# Designing a minibinder for NrdR

The target was the transcriptional repressor NrdR.

Target sequence: MKCPYCSSPDSRVINSRPSDDGASIRRRRECLTCTRRFTTYERAQLEPLMVVKRSGVREAFNPDKLLRGLALASEKRPVEEAALRTFAYSFEDEVQGGEIPTEEIGRRAMTFLRPLDDVAYIRFASVYRDFDSLERFIEEIRGLKGHEDEAPKSDPA

Starting binder sequence: MIPVQIGDRTIYVDEFEEDGNKYLRVFLDPDDEEPILIVQLGVDYEDFFYGSDNVVYEMKDNYLVIRRR

Co-folded model of the target and the binder:
């Protein structure tokens, strides 16, 4: 670990403990060259989850984008922001495949919203796919009834 | 209005056109004065989750409007 004061690579760990959020290890270090002390945070680095858009373009998953979409669907609804944030930021840990279609992200978000709030769920469902008619919307909504949250996810259409 | 079953709830939907654009309108009750949602049809909302400049949303009183910019 490079010392932030003298750039020496040599330091020792004095103390370690989990950070307040449990996602990292907080370590107190002492530089072996300049003897100054500093704090570092160690966390697992995962390969970024890649989102595959309908066009075939790939981009790294951004939990803030998903959170924004959930928050918009939940506007003026009795849905806790903390629940939305937890879902969006834990999303990568629950998806192990390295790549995910945008449609699958939307499907998982609807499964999450369904027990939380009917209106938020319906609002999100309306932009989940690019419907070009009332009939297509009705067809898709009918396919969502009885969604299987406890079963392994089948392939998207 | 067409009743649509979603889970244990029935919603009521219709379609309208304004300035050559088609819109979906969603109500929780067929007698409500205001919908819960108006969304433009035939728009690619994929970027809605990922920060698109081509989609706008507006919260009007008690309903959300989602449309192309």
């Amino acid at each position: 670990m490079k010392c932030p004061y003298c750039s020496s690579p040599d330091s020792r760990v004095i103390n370690s403990r989990p950070s307040d959020d449990g996602a990292s290890i907080r370590r107190r270090r002492e530089c072996l060259t300049c003897t100054r002390r500093f704090t570092t945070y160690e966390r697992a680095q995962l390969e970024p989850l890649m989102v595959v858009k309908r066009s075939g373009v790939r981009e790294a998953f951004n939990p803030d984008k998903l959170l924004r979409g959930l928050a918009l669907a939940s506007e003026k609804r009795p849905v806790e922001e903390a629940a939305l944030r937890t879902f969006a930021y834990s999303f990568e840990d629950e998806v192990q495949g390295g790549e995910i279609p945008t449609e699958e992200i939307g499907r998982r978000a609807m499964t999450f919203l369904r027990p939380l709030d009917d209106v938020a769920y319906i609002r999100f469902a309306s932009v989940y796919r690019d419907f070009d008619s009332l009939e297509r919307f009705i067809e898709e909504i009918r396919g969502l009834k009885g969604h299987e949250d406890e079963a392994p996810k089948s392939d998207p259409a | 209005m067409i009743p649509v079953q979603i889970g244990d709830r029935t919603i009521y939907v219709d379609e309208f056109e304004e300035d050559g654009n088609k819109y979906l309108r969603v109500f929780l009750d067929p007698d409500d004065e205001e919908p819960i949602l108006i969304v433009q049809l035939g728009v690619d909302y994929e970027d809605f989750f990922y920060g698109s400049d081509n989609v706008v949303y507006e919260m009007k009183d008690n309903y959300l409007v989602i449309r192309r910019r």

Every structure and binding outcome here was predicted by computer, and none was measured in an assay.

## The binder's sheet and its connecting loops

We began with G7S/L24I. Binder G7, in a loop, grazed target K145, while L24, on the third strand, rested against F137. The variant scored level with the start, which remained the working design. S7 stayed peripheral, and I24 reached target L134 as well as F137. Exchanging one branched hydrocarbon for another probably preserved the nonpolar fit.

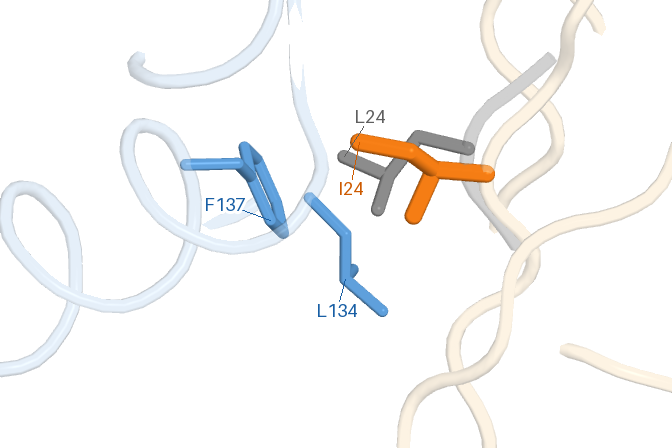
Binder L24I beside target L134 and F137, with the old side chain gray, the new one orange and target residues blue. Only one of the repeated predictions is pictured each time, with dashes for its possible hydrogen bonds; the description keeps to bonds found in a majority of the models.

G42S/E46R changed the long loop after the fourth strand. Binder G42 shared a backbone hydrogen bond with target F131, and E46 lay against K53, R54 and T102, hydrogen bonding to the latter two. Predicted binding hardly moved, and neither replacement was kept. S42 preserved the backbone bond. R46 lost the glutamate's bonds and put positive charge beside target R54, which suggests that those bonds were dispensable.

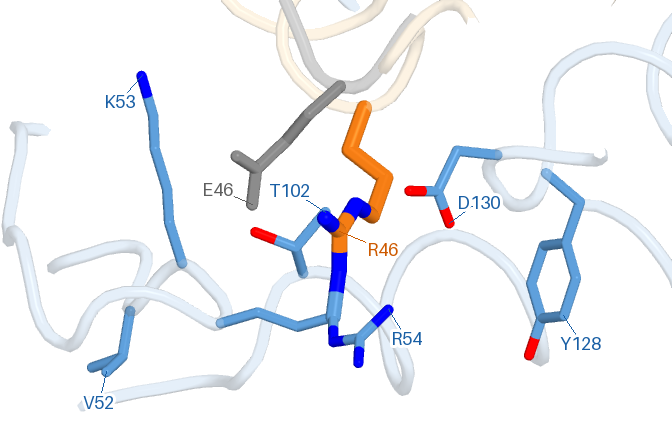
Binder E46R with target K53, R54, T102 and D130.

Next came K22R/L64Y. Binder K22 bonded to the backbone of target D132, and L64, on the sixth strand, touched R123. The pair was predicted to be harmless, but offered no reason to change the working design. R22 made the same bond as lysine. Y64 added packing and a hydrogen bond at target L72, perhaps offset by bonds lost at binder E15 and I36.

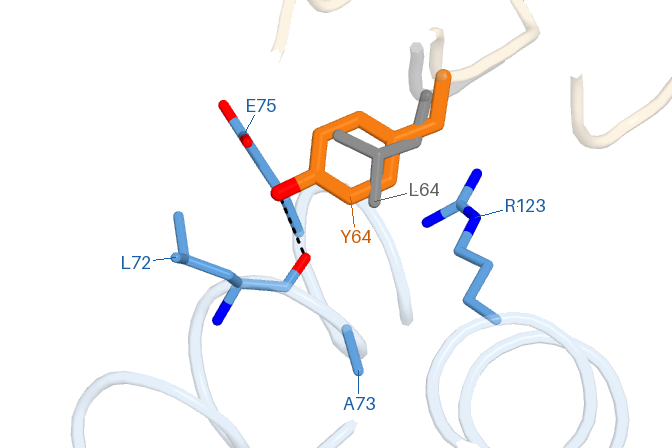
Binder L64Y with target L72, A73, E75 and R123.

In V4I/R9H/V26L, binder V4 had contacted target I138 and I141, R9 had formed a salt bridge with D118, and V26 had brushed I122. The model saw no real difference, so the starting sequence stood. I4 extended to target F137, H9 hydrogen bonded to D118, and L26 made only light contact. A hydrogen bond could apparently substitute for the salt bridge in this combination.

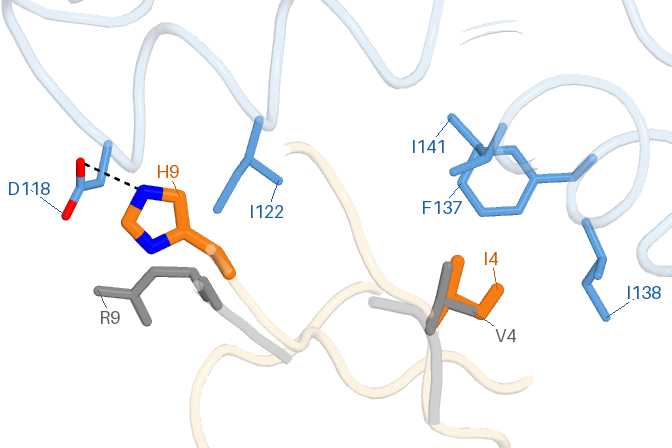
Binder V4I and R9H with target D118, I122, F137, I138 and I141.

## The long loop and neighboring strands

D47P/F48Y/Y50F altered the middle of the long loop. Binder D47 had paired with target K53, F48 had lain on G69, L72 and V127, and Y50 on V51, E59, K65 and I105. This variant was more likely to bind, by the model, and became the working design.

The loop had rearranged. P47 now met target G106, F124 and Y128. Y48 took over much of the site vacated by position 50, also reaching F61, L66, T102 and the N62 backbone, while F50 settled on G69, F124 and V127. Proline restricts the backbone and may have favored this arrangement, although the replacements were not tested separately.

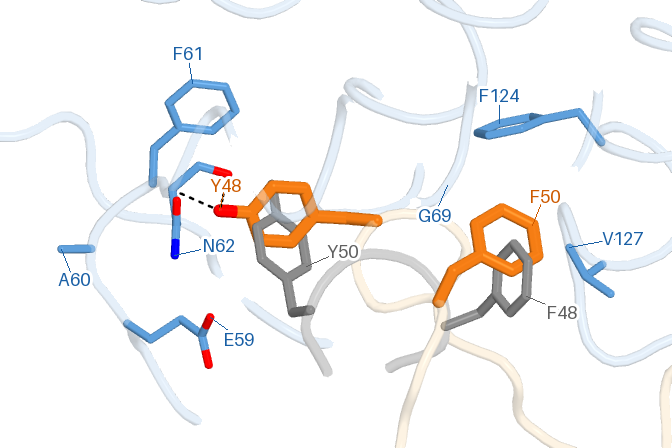
Binder Y50F and F48Y near target F61, N62, G69, F124 and V127, with the old binder laid onto the new pose.

L24W/M59D replaced the binder's leucine against target F137 and its fifth-strand methionine against E75. The result was a predicted loss, and the variant was dropped. W24 spread across target S126, L134 and F137, but nearby binder contacts with L134 and D132 disappeared. D59 gained a salt bridge to target K76 while sitting close to the acidic E75. Crowding by tryptophan, charge repulsion or both could have been responsible.

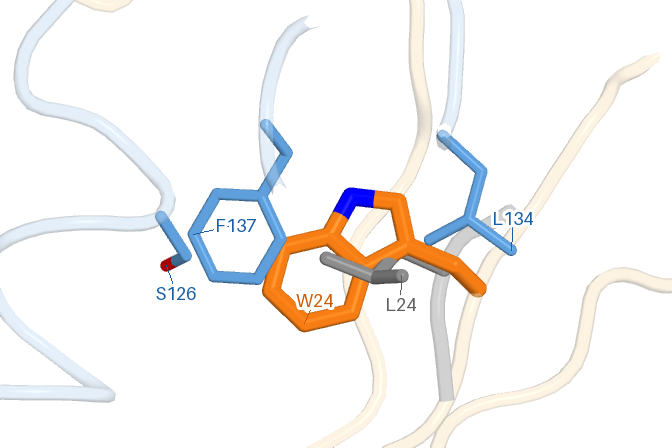
Binder L24W with target S126, L134 and F137.

F50L/I66V trimmed two binder side chains: F50, on target G69, F124 and V127, and I66, also on V127. It scored about the same as the working design and was not adopted. V66 still reached target V127, whereas L50 moved over to V51. The phenylalanine's particular contacts therefore seemed nonessential.

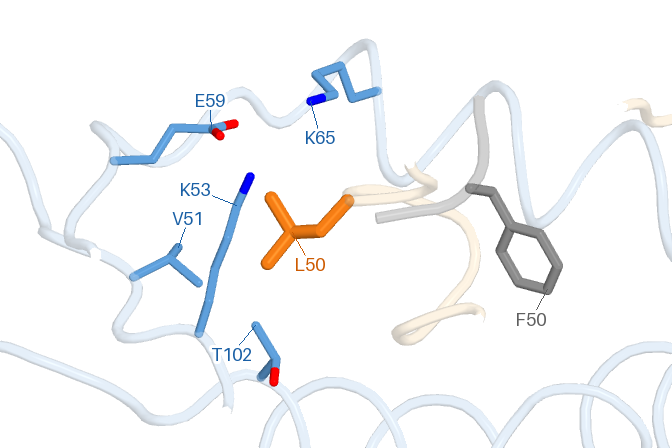
Binder F50L near target V51, K53, E59 and K65, with the old binder laid onto the new pose.

For V39D/G42A/E46Y, the outgoing binder residues were V39, on the fourth strand against target S126; G42, bonded to the F131 backbone; and E46, beside K53, R54 and T102. The variant scored far below the working design and was discarded. The model could not place it reliably, leaving no new contacts to interpret. Since positions 42 and 46 had tolerated other replacements, burying an aspartate at 39 was a plausible, unproven cause.

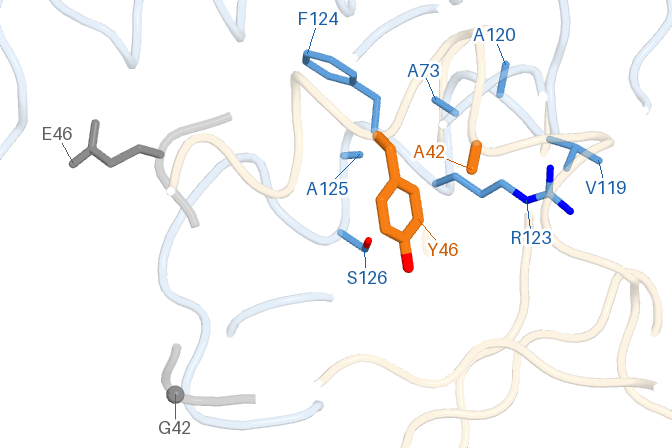
Binder E46Y and G42A, with the variant laid onto the earlier design's pose and target A73, R123, F124 and S126 drawn.

R9E/L24W/P47S involved the binder's salt bridge to target D118, its leucine on F137 and its proline against G106, F124 and Y128. A large predicted loss followed, and the working design stayed. No trustworthy pose emerged. Glutamate could have repelled target D118, tryptophan could have crowded the sheet, and serine could have loosened the loop, but their effects could not be separated.

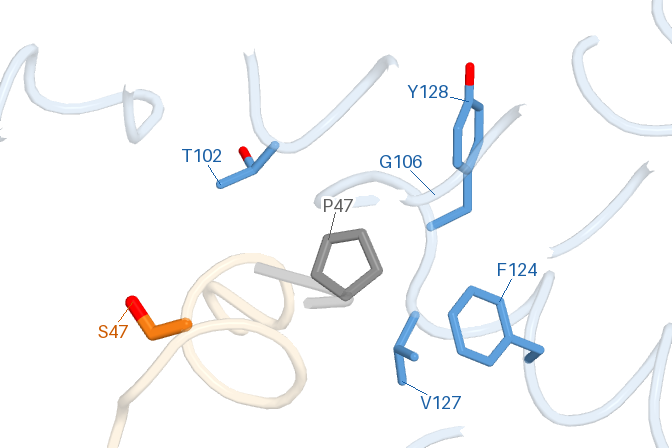
Binder P47S near target G106, F124 and Y128, with the variant laid onto the earlier design's pose.

## Around target F131 and V127

In Q5R/L41H/Y63W, binder Q5 and Y63 had only skimmed target K145 and R123, respectively, while L41 had nestled against F131, D132 and S133. The combination was expected to reduce affinity and was set aside. R5 and W63 remained marginal. H41 kept target D132 and S133 but lost F131, so a more polar residue may have suited that aromatic neighbor less well.

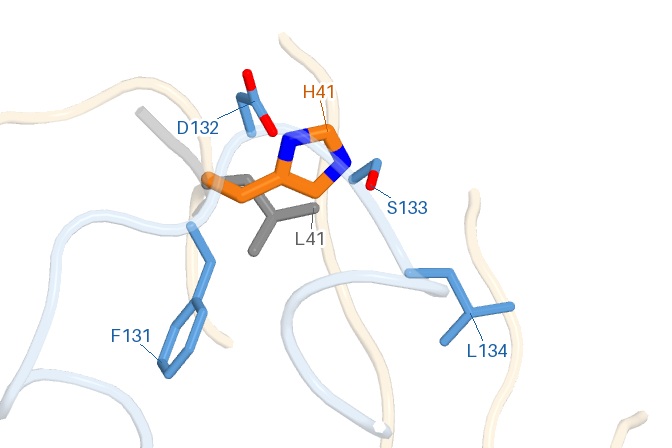
Binder L41H with target F131, D132, S133 and L134.

Y48M/K60Q/L64Q came next. Binder Y48 occupied the site around target V51, F61, L66 and I105, K60 had no lasting contact, and L64 touched L72 and R123. By the model, this variant was less likely to bind, and it was not retained. M48 left the site for target L72 and V127, Q60 grazed K76, and Q64 traded packing on L72 for a bond to its backbone. Losing the ring that seated the loop was a likely contributor.

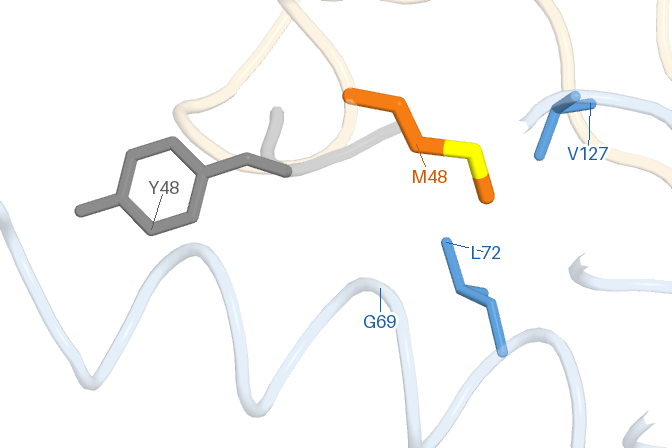
Binder Y48M near target G69, L72 and V127, with the old binder laid onto the new pose.

E15P/V39F changed two strands. Binder E15 lay against target L134 and bonded to its backbone, while V39 touched S126. The pair was predicted to be helpful, and both replacements entered the working design. P15 gave up the bond and only brushed target L134, but F39 reached F137 as well as S126, and binder L24 gained contact with L134. Fuller coverage of this nonpolar patch probably mattered more than the lost bond.

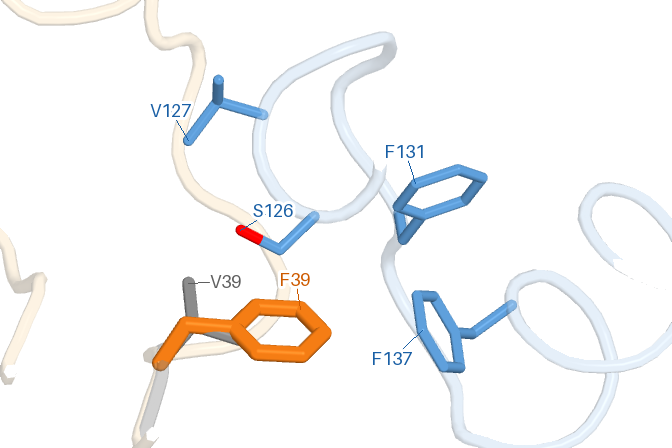
Binder V39F with target S126, V127, F131 and F137.

With D44E/F50M we returned to the loop, where binder D44 formed a salt bridge to target R54 and F50 covered G69, L72, F124 and V127. Predicted affinity was essentially unchanged, as was the working design. E44 lost the bridge and approached the acidic target D130, and M50 made only glancing contacts. The contacts did not explain the lack of a penalty, though position 50 had been forgiving before.

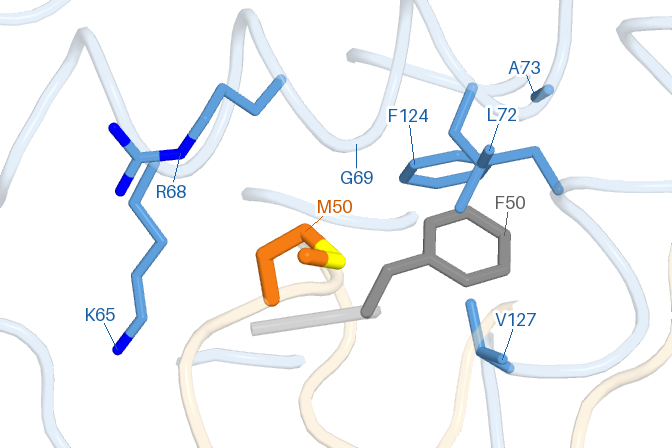
Binder F50M with target K65, G69, L72, F124 and V127.

I36V/L41V/E46Q affected binder I36, on target V119 and I122; L41, on F131, D132 and S133; and E46, then against R54. The variant was far less likely to bind, by the model, and was abandoned. V36 kept its backbone bond to target R123 but no longer reached I122, while V41 and Q46 had no stable contacts. Position 46 had already tolerated arginine, so shortening the two hydrophobic side chains seemed the likelier cause.

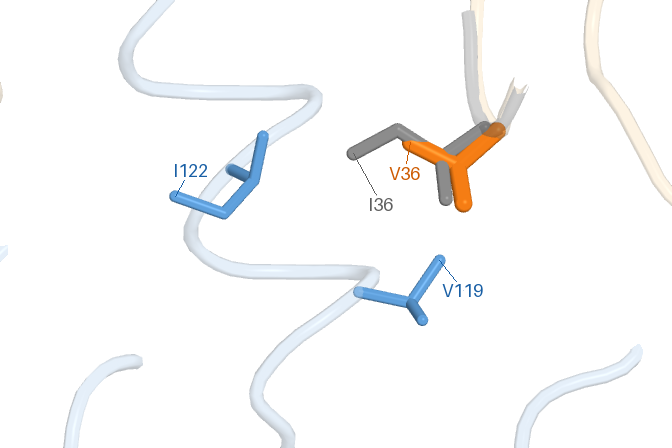
Binder I36V near target V119 and I122, with the old binder laid onto the new pose.

## The helices around target I122 and F137, and the loop

Before I6L/G7R/L24V, binder I6 lay on target I122 and I141, G7 skimmed R114 and K145, and L24 contacted L134 and F137. The variant scored above the working design and replaced it. L6 added target R142, V24 retained only L134, and R7 sat near the like-charged R114. Leucine may have fitted the helix better, or the smaller valine may have made room for binder F39; neither was tested alone.

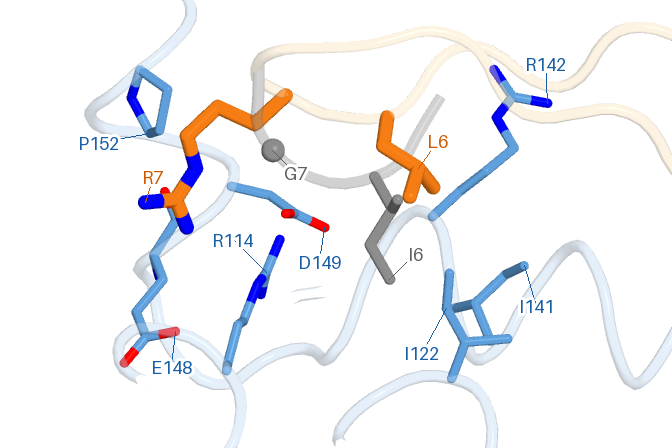
Binder I6L and G7R with target R114, I122, I141 and R142.

E46D/F49M/N62Q involved binder E46, touching target K53 and bonded to T102; F49, against V51, E59 and K65; and N62, with a backbone bond to R123. It brought neither a predicted gain nor a loss and was not carried forward. D46 kept the T102 bond and formed a salt bridge with target K53, while M49 and Q62 made only faint contact. The new charge pair may have balanced those losses.

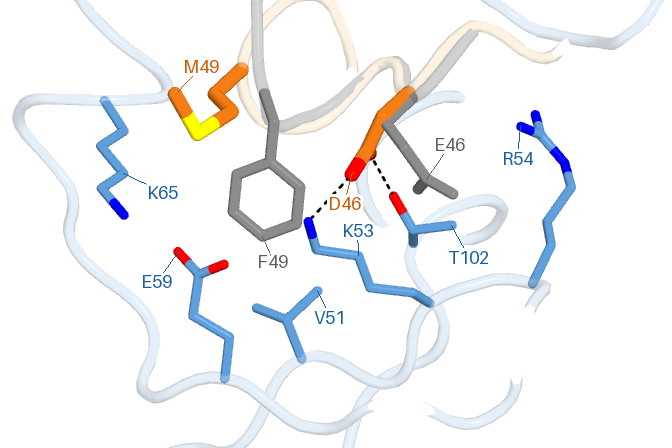
Binder F49M and E46D with target V51, K53, E59, K65 and T102.

In R7V/V26I/L37Y, binder R7 had been near target R114, V26 had grazed I122 and F137, and L37 had sat against I122, R123 and S126. The combination was expected to reduce affinity sharply, so the working design remained. V7 was peripheral and I26 met target F137. Y37 hydrogen bonded to target S126 but lost I122, and the binder's contacts from F50 to V127 and from N62 to R123 vanished. The bulky tyrosine may have disturbed the fit along this helix.

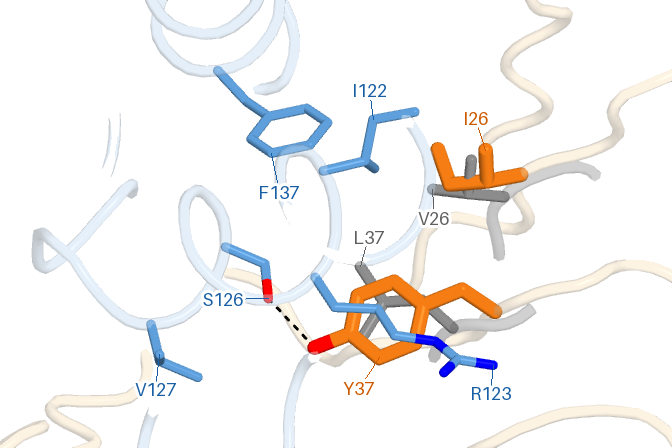
Binder L37Y and V26I with target I122, R123, S126, V127 and F137.

R7G/Y48F addressed binder R7, beside target R114, and Y48, which contacted V51, F61, K65, L66 and I105 and bonded to the N62 backbone. This gave a predicted gain, and the variant became the working design. G7 made no persistent contact, while F48 rested on target L66 and I105. Elsewhere, binder L37 reached target F137 and F39 reached F131. Relief of charge repulsion may have helped, as may removing a hydroxyl from a nonpolar site.

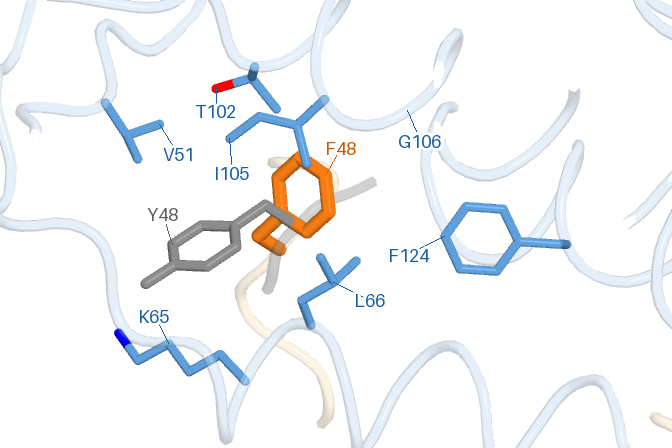
Binder Y48F with target V51, K65, L66, I105 and F124.

F39K/L41A/I66L replaced binder F39, against target S126, F131 and F137; L41, against F131, D132 and S133; and I66, against S126 and V127. It was predicted to be severely harmful and was not kept. The model found no dependable binding arrangement. Introducing a charge at 39 while truncating 41 probably stripped the hydrophobic cover from target F131, though a contribution from I66L could not be excluded.

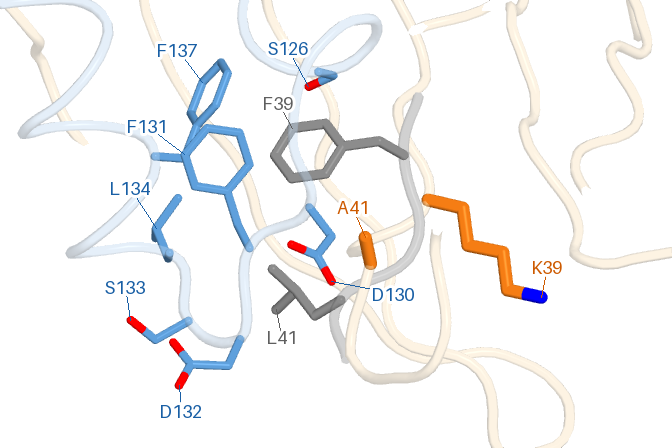
Binder L41A and F39K near target S126, F131, D132 and F137, with the variant laid onto the earlier design's pose.

## The interface as a whole

The best design was the one reached with R7G/Y48F. It differed from the start by I6L/E15P/L24V/V39F/D47P/Y50F and scored far above it, with a confidently predicted interface.

Final binder sequence: MIPVQLGDRTIYVDPFEEDGNKYVRVFLDPDDEEPILIFQLGVDYEPFFFGSDNVVYEMKDNYLVIRRR

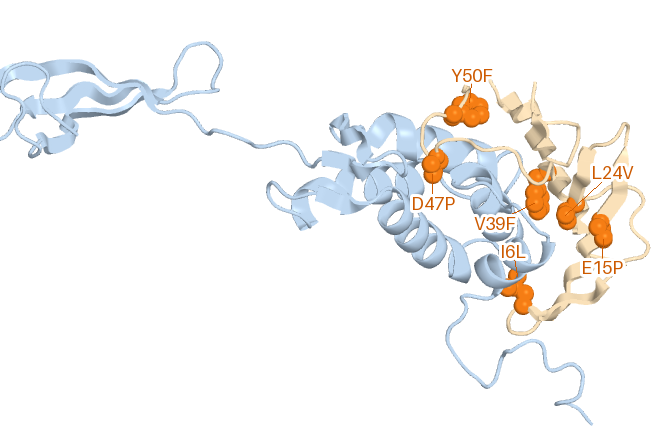
The whole final complex, with the target pale blue, the binder pale orange and side chains that differ from the start shown as orange spheres.

The predictions favored a hydrophobic sheet laid over target V119, I122, F131, L134, F137, I138 and I141. On the binder, that meant phenylalanine at 39, leucine at 37 and 41, isoleucine at 36, and modest aliphatic side chains at 4, 6, 24 and 26. Binder R9 complemented target D118, while backbone bonds joined binder I36 to target R123 and binder G42 to target F131.

In the long loop, the model favored proline at binder position 47, against target Y128, and an aromatic ring at 48, against L66 and I105, with phenylalanine in the best design. Binder positions 44, 46, 49 and 50 accepted alternatives, and extra hydrogen bonds or salt bridges did not reliably improve predicted binding.

The changes to avoid, by these predictions, were charge at binder position 39, a smaller or more polar residue at 41, bulky aromatics at 24 or 37, and loss of the proline at 47 or the ring at 48. Each appeared only alongside other replacements, so these cautions remain inferences. Overall, the predictions favored well-fitted nonpolar side chains on the target's helices, joined by a loop shaped to seat its aromatic ring.